Researcher: The target is a tail fiber protein from Enterobacterales, possibly a single domain of it: MCNRFSKNLGLGEGSALPVGVPIPWPSATPPTGWLKCNGAAFTAAQYPRLAQAYPSLKLPDLRGEFIRGWDDGRGADSGRELLSAQSHALQQHTHTVVVPLRTTDSDRGSNDSLYSVDNTQTVTTSGASGNTATETRPRNVAFNYIVRAA

The starting minibinder is: DPFFEYLEQNYDPELVKEYKEFVKEMLKRARAKGLSEDELEAVLASSWTITYLRKEIAKGRKYGEDVSDYIERLEIVERELDELLQ

Folding the sequences together gives this model.
Amino acid sequence: MCNRFSKNLGLGEGSALPVGVPIPWPSATPPTGWLKCNGAAFTAAQYPRLAQAYPSLKLPDLRGEFIRGWDDGRGADSGRELLSAQSHALQQHTHTVVVPLRTTDSDRGSNDSLYSVDNTQTVTTSGASGNTATETRPRNVAFNYIVRAA
Amino acid sequence: DPFFEYLEQNYDPELVKEYKEFVKEMLKRARAKGLSEDELEAVLASSWTITYLRKEIAKGRKYGEDVSDYIERLEIVERELDELLQ
């Protein structure tokens, strides 16, 4: 006999997220019927609705990832395919360094009033200070990305 | 059918045509066997993923990509569909 409390939860199919939408989950174990987005393969017989959304039969691996809006012709991330991965990158930049270059080869030709630069010198700046890491990243909080599979 | 409409909006029309032809035959066999509605849903999903994976394998081979992971997944879903339709 169904009790009134169970029916009144209102958690029917029409009130849930679509199958295959990744959401942040605050613990390691997904609820029943949900899968981690950890790159794992699944089968169409086991999860037919998930297979409709992910026909490669493999979930994206979202561990350590930031989800980015698909470019869709905007030009901010040109040609980007849905579900493709993208590594971190540093914005292209340069620095101007004024290096006083002085040759000590003042004996090249007596009475030569011109100094010439015999070499170019490559100098290395000091490393970055403050919070540094192997990847460029914003401040963040880690959640377990999960999808409803069923 | 909302799923066919979704596919037509999001995938190459020739791929969707191949799926429609394939799934029509698979559903005919499934209904003749008397499969349940849940099993018919599995036939529909398996047929789509088979069609998709075959296209991706052919594309990957054309461009010299390693498709062995896709082939493994295709073999699994083909076996599952065959088991449903025995």
């Amino acid at each position: 006999m169904c009790n009134r409390f169970s029916k009144n939860l209102g958690l029917g199919e029409g009130s849930a997220l679509p199958v295959g939408v990744p959401i942040p989950w605050p613990s390691a174990t997904p609820p029943t019927g949900w899968l981690k987005c950890n790159g794992a393969a699944f089968t169409a017989a086991q999860y037919p609705r998930l297979a409709q959304a992910y026909p490669s039969l493999k979930l994206p691996d979202l561990r350590g990832e930031f989800i980015r809006g698909w470019d869709d012709g905007r030009g901010a991330d040109s040609g980007r395919e849905l579900l493709s991965a993208q590594s971190h990158a540093l914005q292209q930049h340069t620095h101007t360094v004024v290096v006083p270059l002085r040759t000590t080869d003042s004996d090249r030709g007596s009475n030569d009033s011109l100094y010439s630069v015999d070499n170019t010198q490559t100098v290395t700046t000091s490393g970055a200070s403050g919070n540094t890491a192997t990847e460029t990243r914003p401040r963040n909080v880690a959640f377990n990305y999960i999808v409803r599979a069923a | 059918d909302p799923f066919f409409e979704y596919l037509e909006q999001n995938y190459d029309p020739e791929l969707v045509k191949e799926y429609k032809e394939f799934v029509k035959e698979m559903l005919k066999r499934a209904r003749a066997k008397g499969l349940s509605e849940d099993e018919l849903e599995a036939v529909l999903a398996s047929s789509w993923t088979i069609t998709y994976l075959r296209k991706e394998i052919a594309k990957g081979r054309k461009y010299g990509e390693d498709v062995s992971d896709y082939i493994e997944r295709l073999e699994i879903v083909e076996r599952e569909l065959d088991e449903l339709l025995q």

Modeller: All structures and binding outcomes here are computed, and none has been checked by experiment.

Researcher: The first variant is p.Ser46Thr + p.Glu80Asp. Binder Ser46, on helix 3, grazes the target's Ala44 and Ala45, while Glu80, on helix 4, hydrogen-bonds to its Thr43. Can these mutations be regarded as beneficial?

Modeller: No, they are predicted to be very detrimental, leaving no reliable bound arrangement. The shorter aspartate may not reach Thr43, or the branched threonine may sit poorly in the helix.

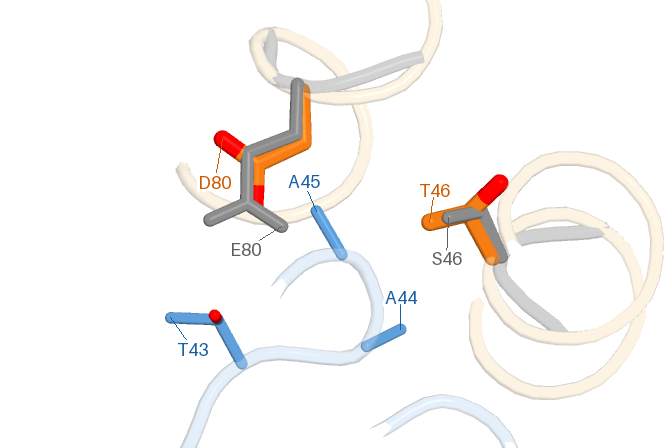
Binder p.Ser46Thr + p.Glu80Asp overlaid on the parent's pose near target Thr43, Ala44 and Ala45, with old side chains gray, new ones orange and target residues blue. The close-ups each come from a single predicted structure, whose polar contacts are dashed; some don't hold up in repeat predictions, and the text doesn't count them.

Researcher: On helix 3, binder Trp48 rests against the target's Pro55, and Leu53 against its Ser56. Does p.Trp48Tyr + p.Leu53Met reduce binding?

Modeller: Yes, predicted binding falls sharply, and the binder's position becomes uncertain. Proline stacks well against aromatic rings, and tyrosine offers less surface than tryptophan, though the more flexible methionine could also be responsible.

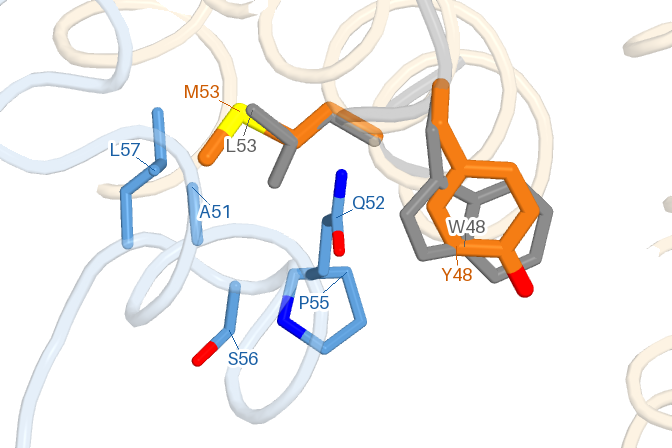
Binder p.Trp48Tyr + p.Leu53Met overlaid on the parent's pose beside target Pro55, Ser56 and Leu57.

Researcher: Will the target be bound less tightly after p.Ser46Ala + p.Leu53Phe + p.Glu80Phe? These replace the binder residues lying by target Ala44, Ser56 and Thr43, respectively.

Modeller: Yes, far less tightly in the prediction, with no dependable docking. Phenylalanine cannot replace the glutamate's hydrogen bond, and the added rings may be too bulky beside such small target residues.

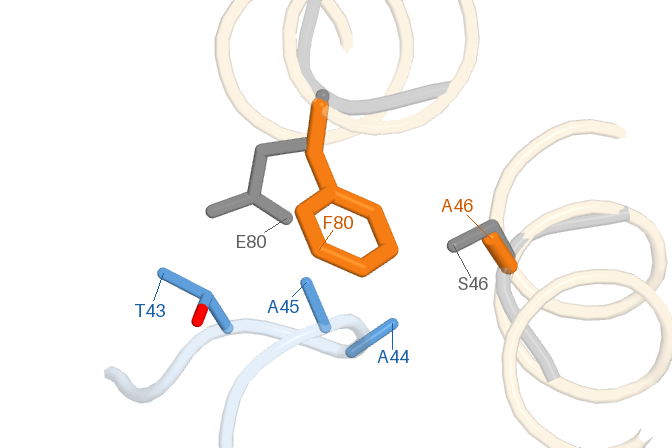
Binder p.Ser46Ala and p.Glu80Phe overlaid on the parent's pose near target Thr43, Ala44 and Ala45.

Researcher: Binder Phe3, on helix 1, touches the target's Gln52. On helix 3, Glu41 and Ala45 meet its Pro48, and Glu41 forms a salt bridge with its Arg49. Is p.Phe3Leu + p.Glu41Phe + p.Ala45Phe beneficial?

Modeller: No, it is computed to be highly detrimental, and no clear complex emerges. A ring in place of the binder's Ala45 could hold the helix away from Pro48, though that mutation is not isolated.

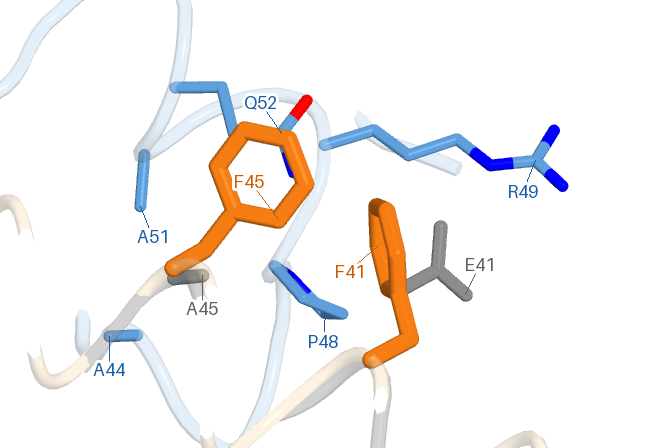
Binder p.Glu41Phe and p.Ala45Phe overlaid on the parent's pose near target Pro48 and Arg49.

Researcher: Next is p.Phe3Pro + p.Arg73Met. Besides Phe3 at target Gln52, this changes Arg73 on helix 4, which hydrogen-bonds to the backbone of target Ser56 and lies along Leu57 and Lys58. Does it reduce binding?

Modeller: Yes, greatly, by prediction, and the binder cannot be placed with confidence. Methionine removes a positive charge near Lys58 but also the hydrogen bond, while proline gives up the aromatic surface. The losses presumably outweigh any relief.

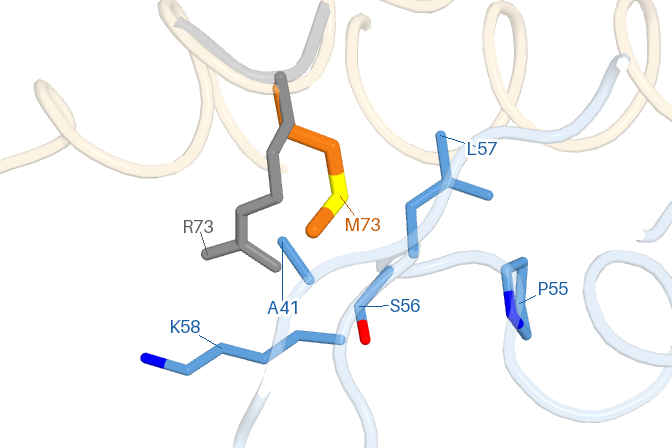
Binder p.Arg73Met overlaid on the parent's pose beside target Ser56, Leu57 and Lys58.

Researcher: Binder Glu41 pairs with target Arg49, Ala42 skims target Ala45 and Pro48, and Leu53 meets target Ser56. Will binding be less tight after p.Glu41Arg + p.Ala42Val + p.Leu53Val?

Modeller: Yes, it is expected to be much less tight, with no trustworthy pose. The new arginine would face the like-charged Arg49, and valines favor helices less than the residues they replace.

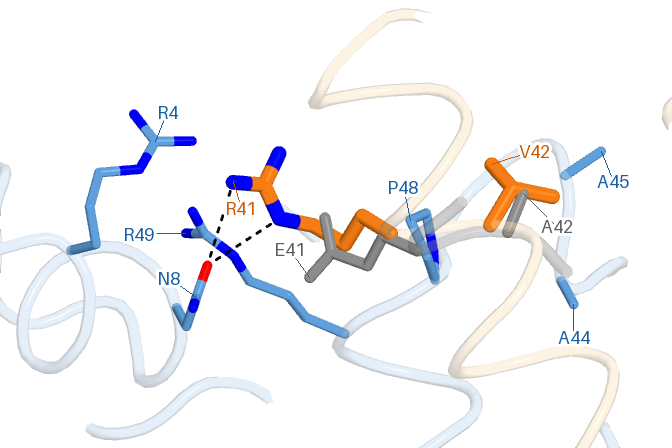
Binder p.Glu41Arg and p.Ala42Val with target Arg4, Ala45, Pro48 and Arg49.

Researcher: Can p.Phe3Leu + p.Arg73Lys be regarded as beneficial? The old residues touch the target's Gln52 and its Ser56 to Lys58 loop.

Modeller: No, it is strongly detrimental in the modelling, which leaves the docking unresolved. Keeping hydrophobicity and charge seems insufficient: leucine lacks the flat ring, and lysine lacks arginine's broad hydrogen-bonding tip.

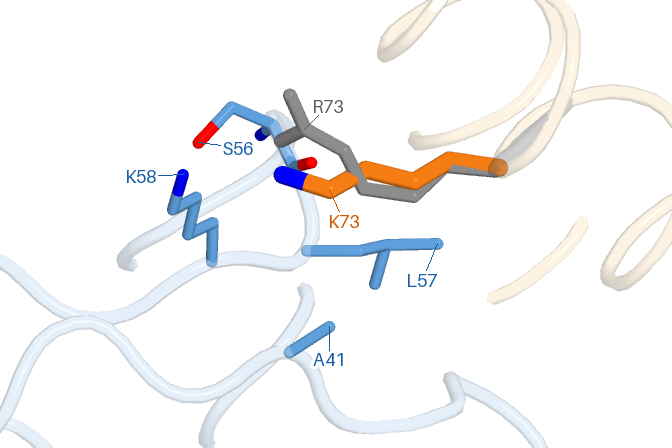
Binder p.Arg73Lys overlaid on the parent's pose near target Ser56, Leu57 and Lys58.

Researcher: Binder Glu41 and Ala45 sit at the target's Pro48, and Tyr52, further along helix 3, covers its Pro55 and Ser56. Does p.Glu41Asp + p.Ala45Met + p.Tyr52Arg reduce binding?

Modeller: Yes, the predicted loss is large, and no convincing complex remains. Methionine may crowd Pro48, while arginine trades a ring suited to Pro55 for a positive charge not far from target Lys58.

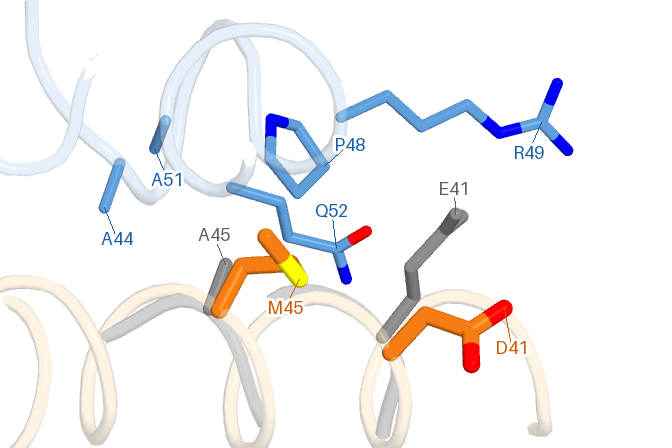
Binder p.Glu41Asp and p.Ala45Met overlaid on the parent's pose near target Pro48 and Arg49.

Researcher: Will the target be held less tightly after p.Ala45Gln + p.Asp69Glu + p.Glu80Ala? Binder Ala45 touches target Pro48, Asp69 on helix 4 just reaches target Lys58, and Glu80 bonds to target Thr43.

Modeller: Yes, much less tightly, as predicted, and the placement is again doubtful. Enlarging binder Ala45 and removing the Glu80 hydrogen bond both recur in poor variants, so either is a plausible cause.

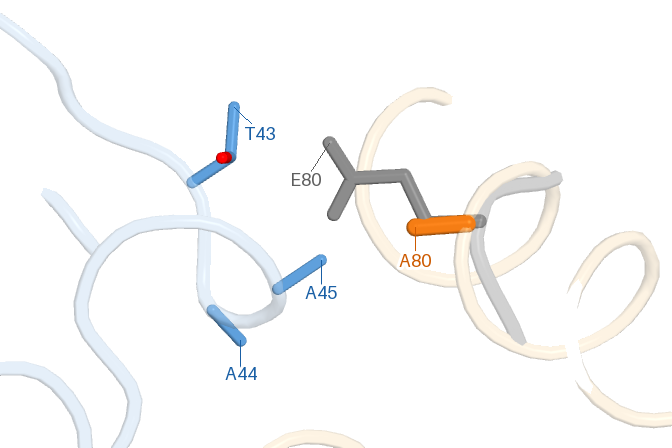
Binder p.Glu80Ala overlaid on the parent's pose near target Thr43, Ala44 and Ala45.

Researcher: Binder Thr49, on helix 3, contacts the target's Ala51, Pro55 and Leu57, while Phe4 and Asp82 have no lasting contact with it. Is p.Phe4Tyr + p.Thr49Ala + p.Asp82Ala beneficial?

Modeller: Yes, it is predicted to be beneficial, and this variant becomes the parent. Ala49 keeps only the Leu57 contact, but binder Trp48 now also touches target Gln52. A smaller, helix-friendly side chain may let the helix settle better. Tyr4 and Ala82 stay off the target, yet could contribute through the binder's fold.

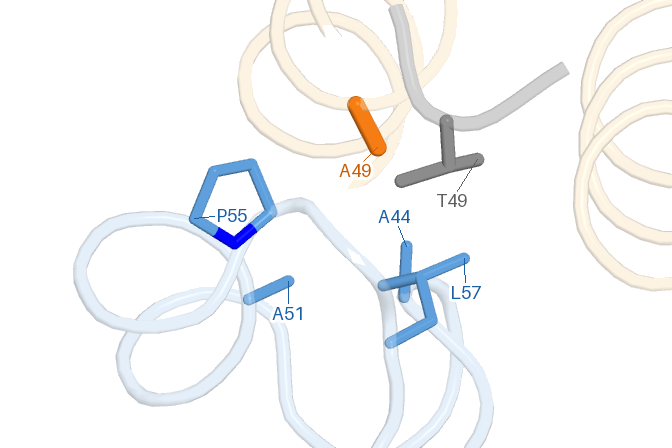
Binder p.Thr49Ala with target Ala51, Pro55 and Leu57.

Researcher: In this parent, Glu37 on helix 3 forms a salt bridge with the target's Arg4, and Ser46 brushes its Ala44. Does p.Glu37Leu + p.Ser46Leu reduce binding?

Modeller: Yes, computed binding drops steeply, without a credible pose. Leucine cannot pair with Arg4, but that need not be the cause. Every variant replacing Ser46 has fared badly, so its size or hydroxyl may matter.

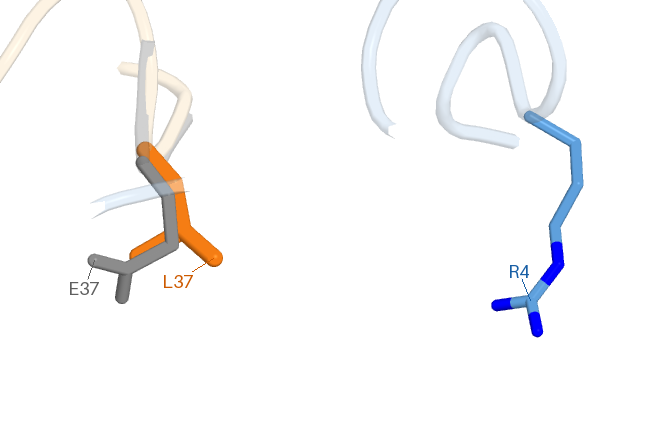
Binder p.Glu37Leu beside target Arg4.

Researcher: Binder Glu37 pairs with target Arg4, and Glu41 with target Arg49 while touching Pro48. Will binding be less tight after p.Glu37Gly + p.Glu41His?

Modeller: No, it is predicted to be about equally tight, and the parent stays. Gly37 loses steady contact, while His41 lies against Pro48 and Arg49. Neither salt bridge appears indispensable, perhaps because histidine's packing compensates. That shifts suspicion in the previous variant toward Leu46.

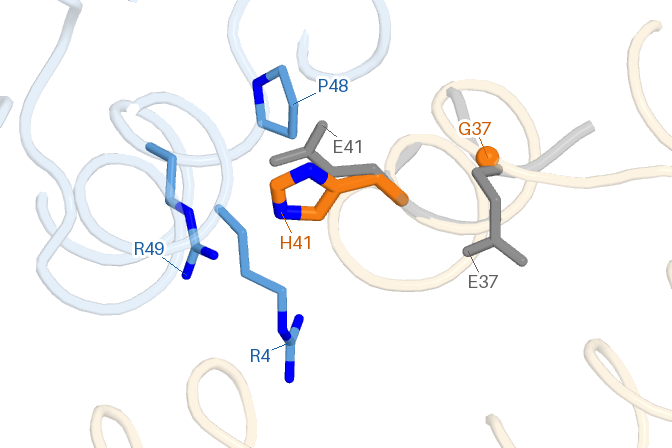
Binder p.Glu37Gly + p.Glu41His with target Arg4, Pro48 and Arg49.

Researcher: Can p.Glu56Met + p.Val77Ala be regarded as beneficial? Binder Glu56, on helix 3, has no persistent target contact, and Val77, on helix 4, presses against the target's Leu57.

Modeller: Yes, the prediction improves, and both mutations carry into the new parent. Met56 remains off the target and Ala77 only grazes Leu57, so these contacts do not explain the gain. Both new residues suit helices, and less bulk near Leu57 may ease the fit.

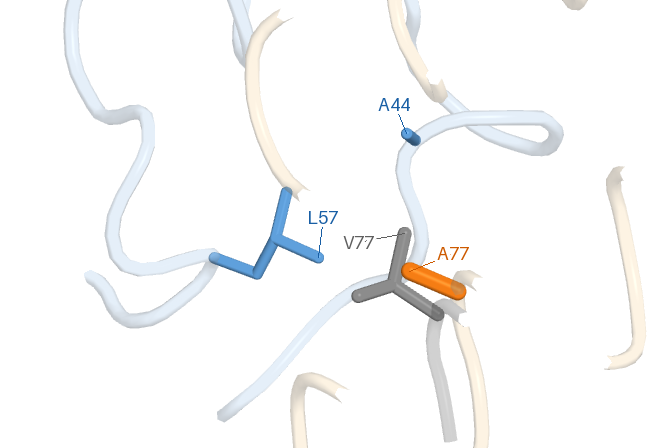
Binder p.Val77Ala with target Ala44 and Leu57.

Researcher: Binder Tyr6, on helix 1, now lies against the target's Leu9 and Leu11, and Leu44, on helix 3, against its Cys2 and Phe5. Does p.Tyr6Thr + p.Leu44Met reduce binding?

Modeller: Yes, it reduces predicted binding. Neither new residue keeps a stable contact with that hydrophobic stretch. Threonine is probably too short, and methionine may fit less snugly than branched leucine.

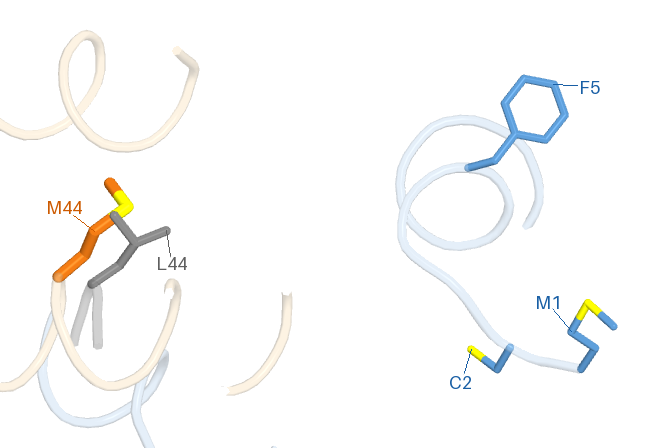
Binder p.Leu44Met with target Met1, Cys2 and Phe5.

Researcher: In this parent, Phe3 touches the target's Phe5, Leu11 and Gln52. Glu41 pairs with its Arg4 and Arg49, hydrogen-bonds to Asn8, and meets Phe5 and Pro48. Will binding be less tight after p.Phe3Tyr + p.Glu41Arg?

Modeller: Yes, less tight in the prediction, and the binder shifts. Tyr3 leaves Phe5 and Leu11 to hydrogen-bond with target Pro48 and Gln52. Binder Tyr6, Leu7 and Tyr11 also reach Gln52, but Arg41 keeps just a glancing contact with Pro48. Repulsion from the target's arginines may drive the shift, and the new contacts apparently do not repay the losses.

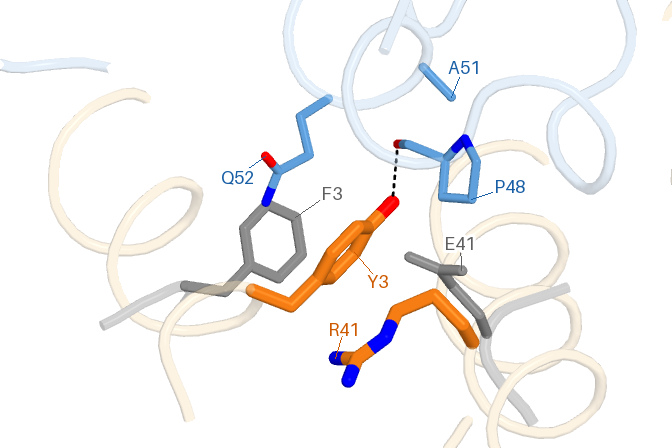
Binder p.Phe3Tyr + p.Glu41Arg near target Pro48, Ala51 and Gln52, with the parent overlaid on the new pose.

Researcher: Binder Tyr6 covers target Leu9 and Leu11, while Arg73 now rests on target Ala41. Is p.Tyr6Met + p.Arg73Tyr beneficial?

Modeller: No, it is predicted to be very detrimental. Tyr73 keeps Ala41 and adds target Leu57 and Lys58, but Met6 loses the leucines. Both replacements of Tyr6 forfeit that patch, suggesting its ring matters, although Tyr73 could also be crowding the loop.

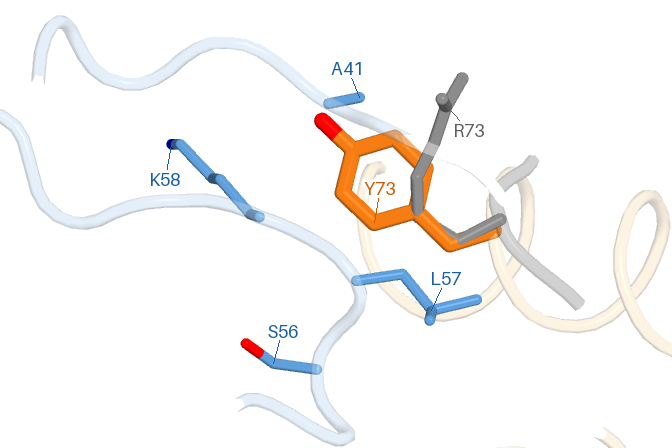
Binder p.Arg73Tyr with target Ala41, Leu57 and Lys58.

Researcher: Does p.Phe3Met + p.Tyr52Leu + p.Arg73Pro reduce binding? Phe3 meets target Phe5, Leu11 and Gln52, Tyr52 covers target Pro55 and Ser56, and Arg73 touches target Ala41.

Modeller: Yes, severely, according to the prediction, which finds no well-defined complex. Aromatic packing is removed at both sites, and a proline inside helix 4 probably distorts it.

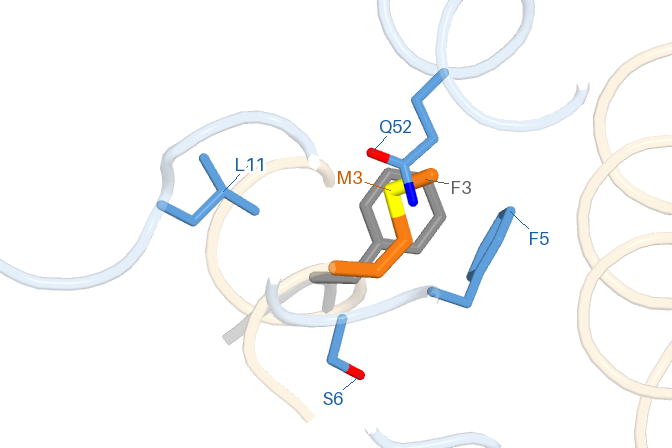
Binder p.Phe3Met overlaid on the parent's pose near target Phe5, Leu11 and Gln52.

Researcher: Which design is best overall?

Modeller: The one carrying p.Phe4Tyr + p.Thr49Ala + p.Glu56Met + p.Val77Ala + p.Asp82Ala. It has a confidently modelled interface and is predicted to bind far better than the start: DPFYEYLEQNYDPELVKEYKEFVKEMLKRARAKGLSEDELEAVLASSWAITYLRKMIAKGRKYGEDVSDYIERLEIAERELAELLQ

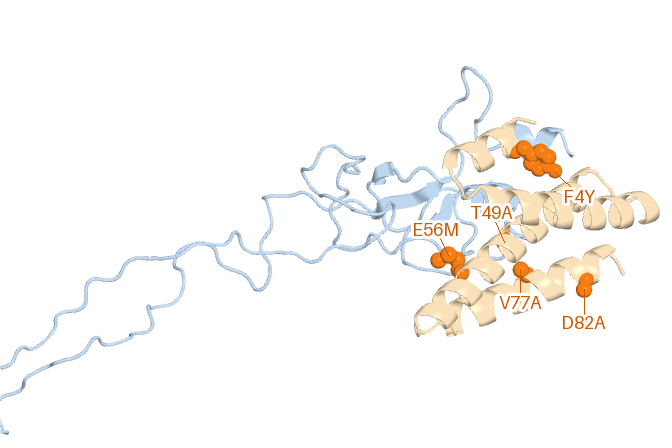
The final complex, with the target pale blue, the binder pale orange and side chains that differ from the start as orange spheres.

Researcher: What does this target want from a binder?

Modeller: The predictions favor hydrophobic cover for the target's Cys2, Phe5, Leu9 and Leu11, supplied by binder Phe3, Tyr6 and Leu44. They favor the rings of Trp48 and Tyr52 over target Pro55, with Leu53 beside Ser56. Small side chains suit the close approaches: binder Ala45 at target Pro48, Ser46 near target Ala44, and Ala49 and Ala77 by target Leu57.

Acidic residues complement the target's basic ones: binder Asp38 at Arg4, Glu41 at Arg4 and Arg49, and Asp69 at Lys58, although an earlier parent tolerates histidine at 41. Binder Glu80 hydrogen-bonds to target Thr43 and the Ala45 backbone, and no variant replacing it or Arg73 fares well.

The predictions argue against bulk at binder positions 45 and 46, arginine at 41, proline within helix 4, and giving up the interface's aromatic rings. Since every variant combines mutations, each single-position preference remains an inference.